# Editing a nanobody against a DUF7253 protein

The target is a DUF7253 domain-containing protein from Eubacteriales, and the binder is a 119-residue nanobody.

Target sequence: MGKWFGKVGYGITKEVEPGVYVPEIVEQEHYGDITTSRRRYQTSSNINDELVLSNTISILANPFMTENYSNIRYVEIIGTKWKVTEIEPQYPRFILTTGGVYNGDTPGTTD

Starting nanobody: QLQLVESGGGLVQPGGSLRLSCEASGFVSDDDTDYWYRQAPGKQRELVAFILPDGEIGYADSVKGRFTISRDNAKNTVYLQMNSLRPEDTAIYYCAKLSPPGGRWVFYWGKGTPVTVSS

This is the structural model for those sequences.
Amino acid sequence: MGKWFGKVGYGITKEVEPGVYVPEIVEQEHYGDITTSRRRYQTSSNINDELVLSNTISILANPFMTENYSNIRYVEIIGTKWKVTEIEPQYPRFILTTGGVYNGDTPGTTD
Amino acid sequence: QLQLVESGGGLVQPGGSLRLSCEASGFVSDDDTDYWYRQAPGKQRELVAFILPDGEIGYADSVKGRFTISRDNAKNTVYLQMNSLRPEDTAIYYCAKLSPPGGRWVFYWGKGTPVTVSS
């Protein structure tokens, strides 16, 4: 747990011509605080000690995130991009919860 | 109708100091968050420092140890003390406030105050 400064990836759909929409990944740098937690994951049996590591990131609100938080796809932590599975505005913070590794598009991919 | 006015910018030699002020007028809330941003020519506006309603403070790495944000709630004024100034600190400095007038969270910006660090 500690201070964090890093990238958040946003999936922005742009209309480049009338009726023509192109997806674009936009990265923005943000300030916040990060907490790693472990969650017990209940399965369909009585034996339920599957631990899942996740991170909770409390990001300081800025204008871009305030307008675009519903489009967040990933957060980068120490060189690895993680899917964002939950986003809760709690002004002046946005609380993000991570899931698994993000394997989708990133800025600079031509494909 | 919340308005922010920066002051205290100017020309200073490297190693010098300046103190910026940001005075708020109009509706002010106890839940406001205050920010300092800067924008150098040809660059994107970047966060310099912030202070939360509960008094938590943070800084960009490029200014840690040299800049200090503070707030005087009685005067509705936020300060940025800038010490050990460098040429790369040259920018227009903006104060900003995140405030919930009527329950909707809105960013307010000052017009900016220029700071030039040059020998």

The target's site spans strand residues K3, Y31, D33, L60 and R93, loop residues A61, N62, Y91 and P92, and helix residues P63 and T66. Numbering runs sequentially along each chain, without an antibody scheme, and residues below are the nanobody's unless marked as the target's. Every complex here is modeled, so structures and binding outcomes alike are predictions.

## 1. E56D

The predicted effect of E56D on binding, judged against the starting design, is neutral. In CDR2, E56 forms salt bridges with target K3 and R93, close to the like-charged target D33. The shorter aspartate loses only the bridge to target K3, which therefore seems dispensable. The starting design remains the current lead.

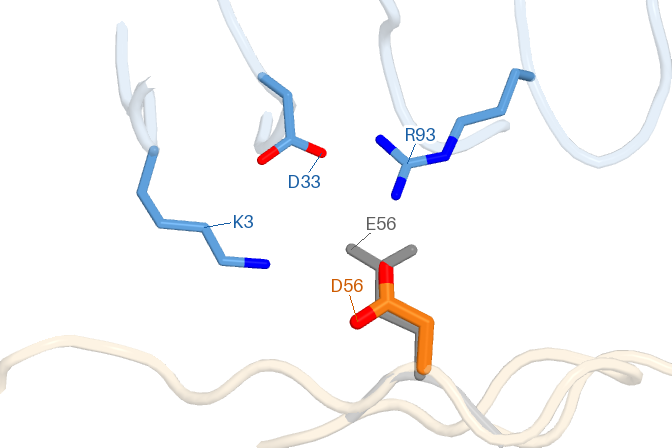
E56D beside target K3, D33 and R93, with the old side chain gray, the new one orange and target residues blue. The close-ups each come from a single predicted structure, whose polar contacts are dashed; some don't hold up in repeat predictions, and the text doesn't count them.

## 2. Y59M

Once Y59M is introduced, the modeled interaction stays about as strong. Tyrosine and methionine both merely graze target Y31 from this CDR2 position, so little seems to be at stake. Y59 stays.

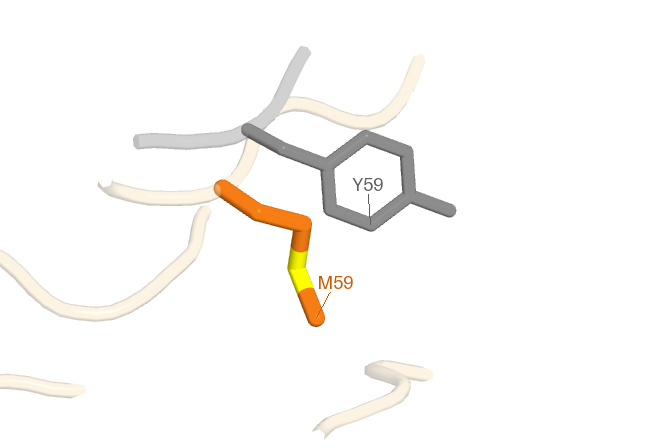
Y59M, with no target residue near enough to draw.

## 3. F50M

F50M yields a binder predicted to grip far less firmly than the current lead. F50, in CDR2, rests against target L60, and the variant cannot be placed reliably. Flexible methionine probably makes a poor substitute for a broad, rigid ring.

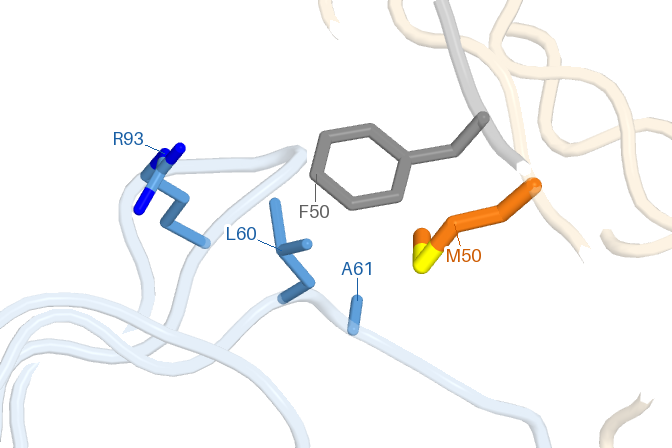
F50M with target L60, A61 and R93.

## 4. T33L

The effect of T33L on computed binding is a reduction. T33, in CDR1, sits against target P92, while the leucine variant finds no convincing binding arrangement. The larger side chain may not fit.

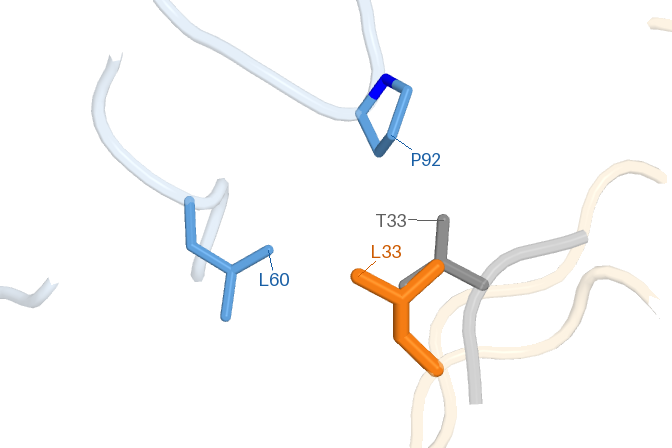
T33L with target L60 and P92.

## 5. L52F + W105Y

With L52F + W105Y in place, the predicted interaction weakens sharply. In the current lead, L52 of CDR2 meets target P92 and W105 of CDR3 meets target Y91. The variant's placement is uncertain, and the blame could lie with added bulk at 52, the smaller ring at 105 or both.

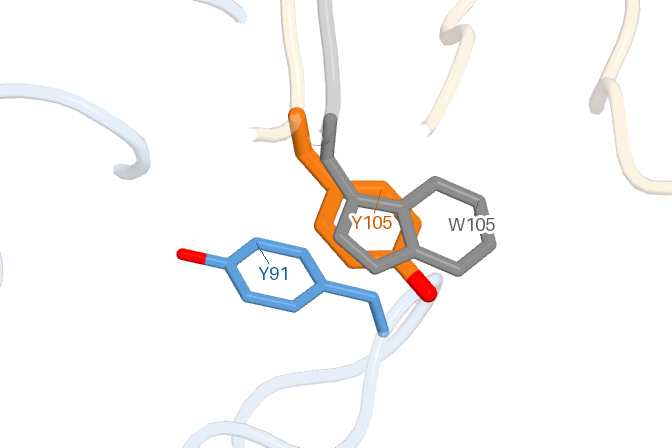
W105Y with target Y91.

## 6. P100N

P100N gives a binder expected to hold the target more firmly, and it becomes the current lead. Neither residue at this CDR3 position touches the target consistently, so contacts do not explain the gain. Removing proline may relax the loop's backbone.

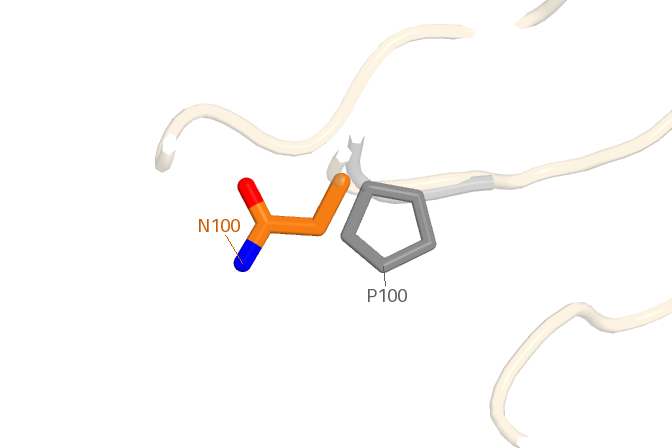
P100N, with no target residue near enough to draw.

## 7. T33A + I57T

The predicted effect of T33A + I57T is an improvement, and both edits carry forward. Alanine keeps threonine's contact with target P92, while position 57 in CDR2 has no lasting contact before or after. A small nonpolar group may suit the proline ring, though neither edit is tested alone.

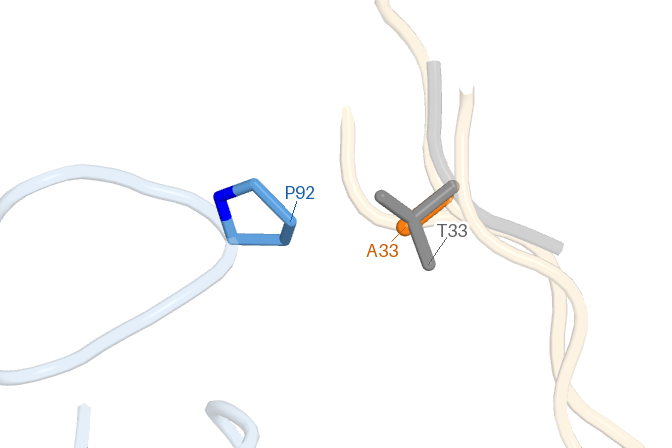
T33A with target P92.

## 8. Y59N + F107V

Once Y59N + F107V is introduced, the modeled interaction weakens. N59 replaces a glancing touch on target Y31 with a backbone hydrogen bond. In CDR3, F107 covers target A61, N62 and P63, whereas valine meets target P63 and T66.

The nanobody shifts and makes new contacts, but A33 and L52 leave target P92, and Y35 in CDR1 leaves target L60. Losing the ring at 107 may drive this, although the paired edits leave it open.

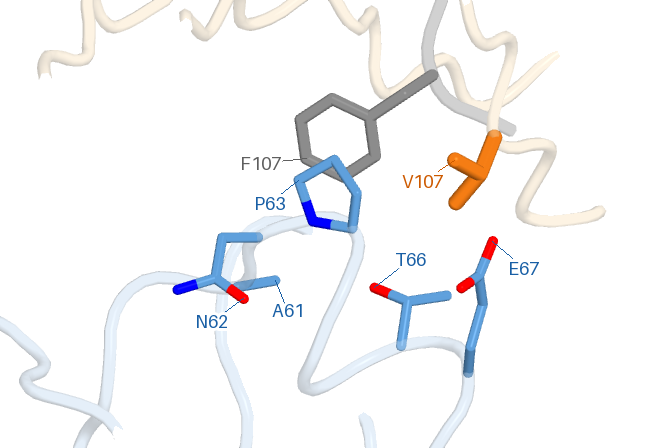
F107V with target A61, N62, P63, T66 and E67.

## 9. L52D

L52D yields a binder with a looser predicted grip. In the current lead, leucine lies against target L60 and P92. Aspartate trades these for a salt bridge with target R93, while P53 gains target P92 and L98 loses target Y91. The charge pair apparently cannot repay the lost nonpolar packing.

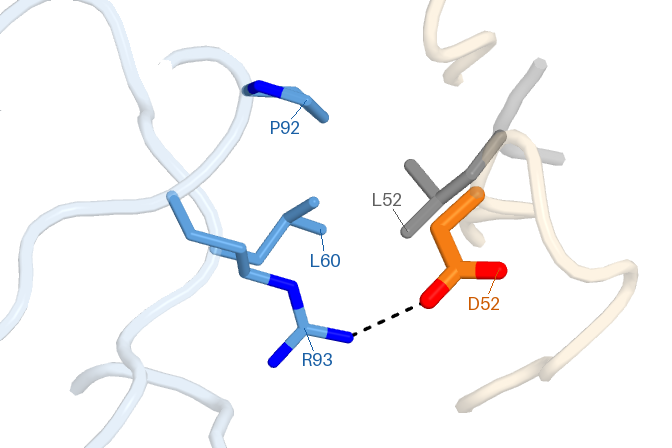
L52D with target L60, P92 and R93.

## 10. F107I

The effect of F107I on predicted binding is a large reduction. Isoleucine keeps target P63 but exchanges target A61 and N62 for T66 and E67. The nanobody shifts again, pulling A33 and L52 off target P92 and Y35 off target L60. This time the edit stands alone, suggesting that the flat ring seats the binder in a way a branched side chain cannot.

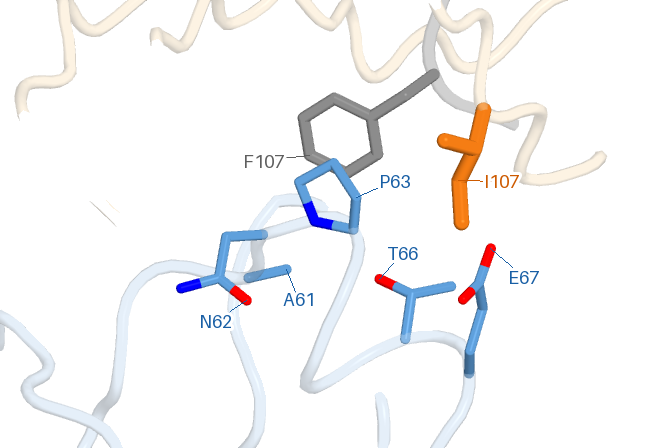
F107I with target A61, N62, P63, T66 and E67.

## 11. L98G

After L98G, the computed interaction weakens greatly. L98, in CDR3, nestles against target Y91 and P92. Glycine offers only a backbone hydrogen bond to target Y91. D31, A33 and N100 also engage that tyrosine, but A33 loses target P92. The new contacts seem a poor exchange for leucine's hydrophobic bulk.

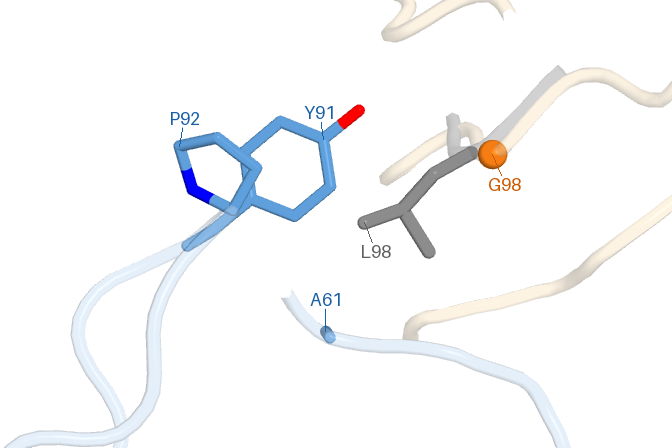
L98G with target A61, Y91 and P92.

## 12. F50W

F50W produces a binder predicted to grip more firmly, making it the current lead. Tryptophan keeps the contact with target L60 and extends to target Y31, while P53 settles against target P92. Together with the methionine result, this suggests that the patch rewards a broad aromatic face.

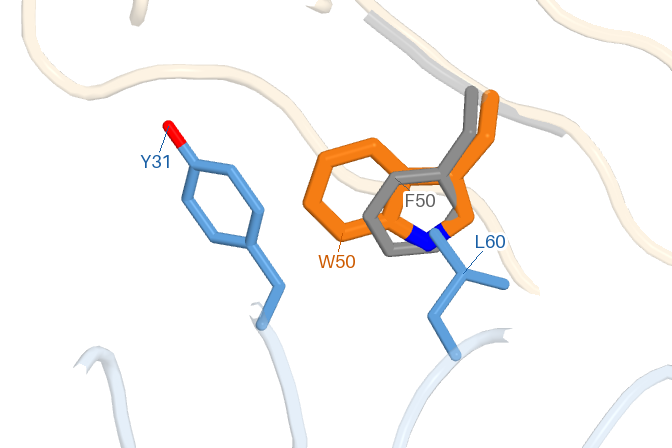
F50W with target Y31 and L60.

## 13. A33M + W105Y

The modeled effect of A33M + W105Y is a steep drop in binding. Methionine retains target P92 and adds target L60, and tyrosine still meets target Y91. E56 loses its salt bridge with target R93 and also leaves the like-charged target D33. Crowding at 33 is plausible, but the smaller ring at 105 could contribute.

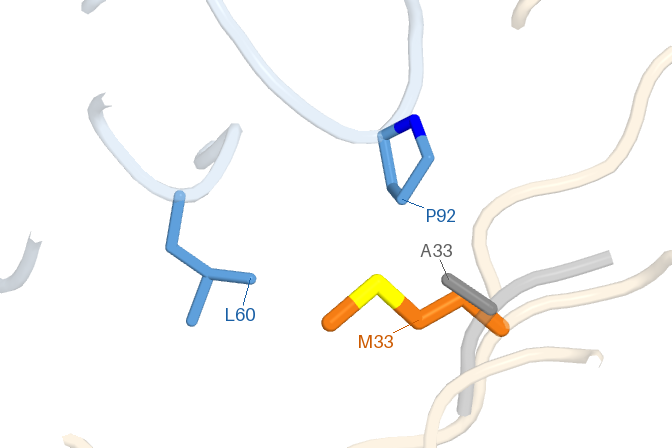
A33M with target L60 and P92.

## 14. Y35S

Once Y35S is made, the predicted interaction weakens. Y35 presses on target L60 and hydrogen-bonds to the backbone of target A61. Serine also has a hydroxyl but appears too short for either job. P53 loses target P92, and new contacts from D31, L98 and N100 to target Y91 seem not to compensate.

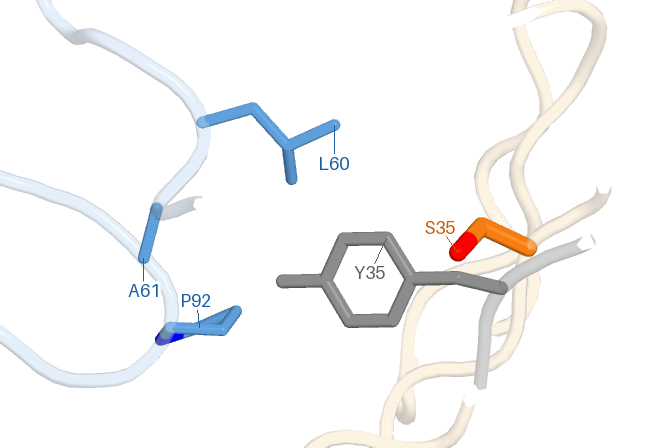
Y35S with target L60, A61 and P92.

## 15. L98F + W105I

L98F + W105I yields a binder expected to hold on far less firmly. F98 keeps leucine's partners, adding target A61 and a backbone hydrogen bond to target Y91. Position 105 moves from target Y91 to T66. Meanwhile, L52 and P53 lose target P92, and F107 loses target A61. Either edit might be unsettling the surrounding packing.

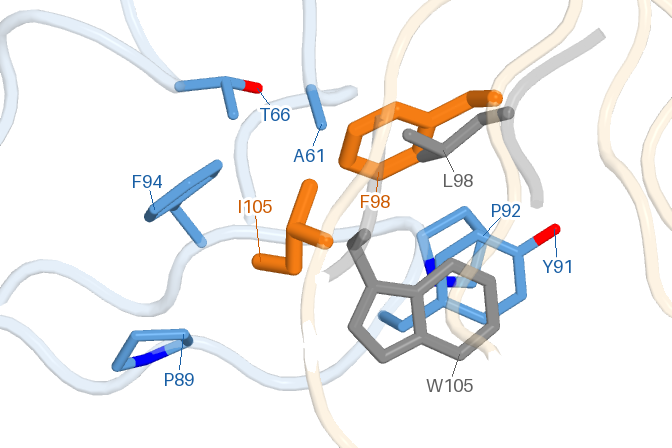
L98F + W105I with target A61, T66, P89, Y91, P92 and F94.

## 16. A33K + Y35L

The effect of A33K + Y35L on computed binding is a large reduction, and no dependable arrangement emerges. Lysine puts length and charge where alanine meets target P92, while leucine lacks the hydroxyl for bonding to target A61. Either could be costly.

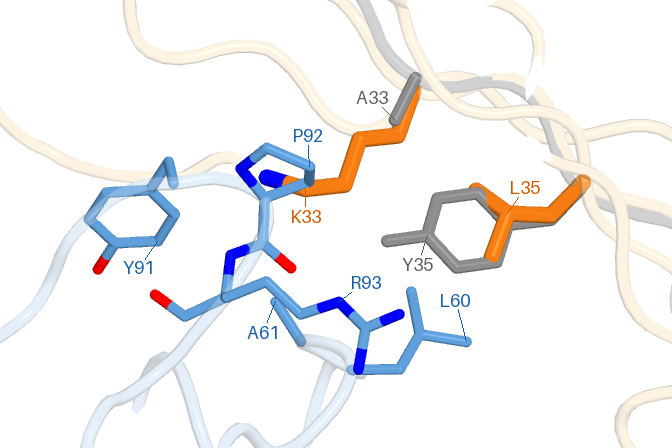
A33K + Y35L laid onto the earlier design's pose, with target L60, A61, Y91, P92 and R93.

## 17. W50Y + F107M

With W50Y + F107M introduced, the predicted interaction weakens severely. The edits shrink the ring facing target Y31 and L60 and remove the one over target A61, N62 and P63. Lost aromatic surface is a likely cause, but the complex is too uncertain to read and neither edit is isolated.

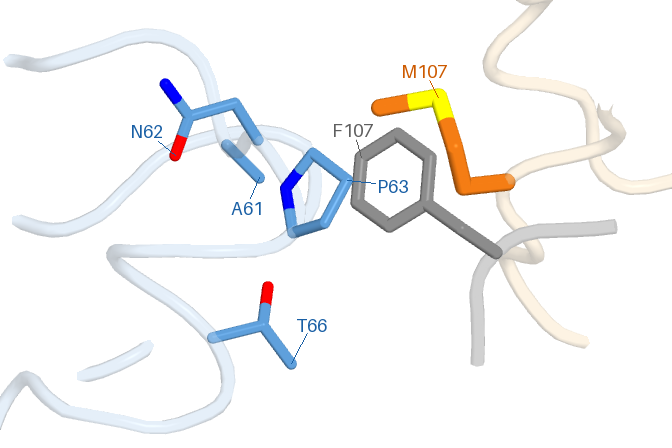
F107M with target A61, N62, P63 and T66.

## 18. A33L

A33L gives a binder with a far weaker predicted grip than the current lead. Alanine fits against target P92, while leucine again leaves the nanobody without a reliable placement. This single edit supports the idea that space here is tight.

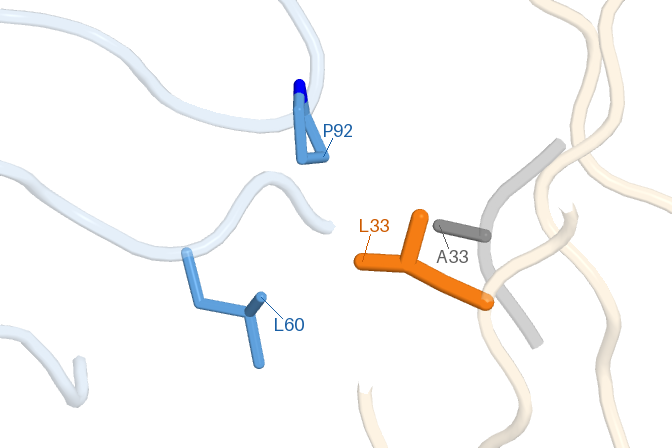
A33L with target L60 and P92.

## The resulting design

The best design is variant 12, carrying T33A + F50W + I57T + P100N. It is predicted to bind far better than the start, with a confidently modeled interface.

Final sequence: QLQLVESGGGLVQPGGSLRLSCEASGFVSDDDADYWYRQAPGKQRELVAWILPDGETGYADSVKGRFTISRDNAKNTVYLQMNSLRPEDTAIYYCAKLSNPGGRWVFYWGKGTPVTVSS

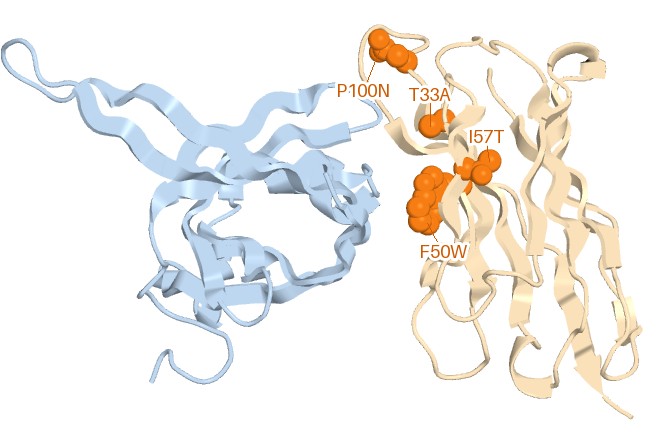
The final complex, with the target pale blue, the binder pale orange and side chains that differ from the start as orange spheres.

## What this target wants

The predictions favor aromatic and nonpolar packing around target L60 and P92. Tryptophan at 50 spans target Y31 and L60, tyrosine at 35 combines packing with a hydrogen bond to the target's backbone, and phenylalanine at 107 covers target A61 through P63. Around target P92, they favor leucines at 52 and 98 and a small residue at 33.

W105 meets target Y91 and is reasonable to keep, though it is only ever edited alongside another position. Framework residues L47 and W109 touch target Y31 and P63, respectively, and go untested. Either acidic residue at 56 pairs with target R93, and asparagine is favored over proline at 100 without a steady contact.

The models argue against bulk at 33, aspartate at 52, tiny side chains at 35 or 98, and losing the ring at 50 or 107. Here, a new hydrogen bond or salt bridge does not rescue predicted binding when it comes at the expense of the central packing.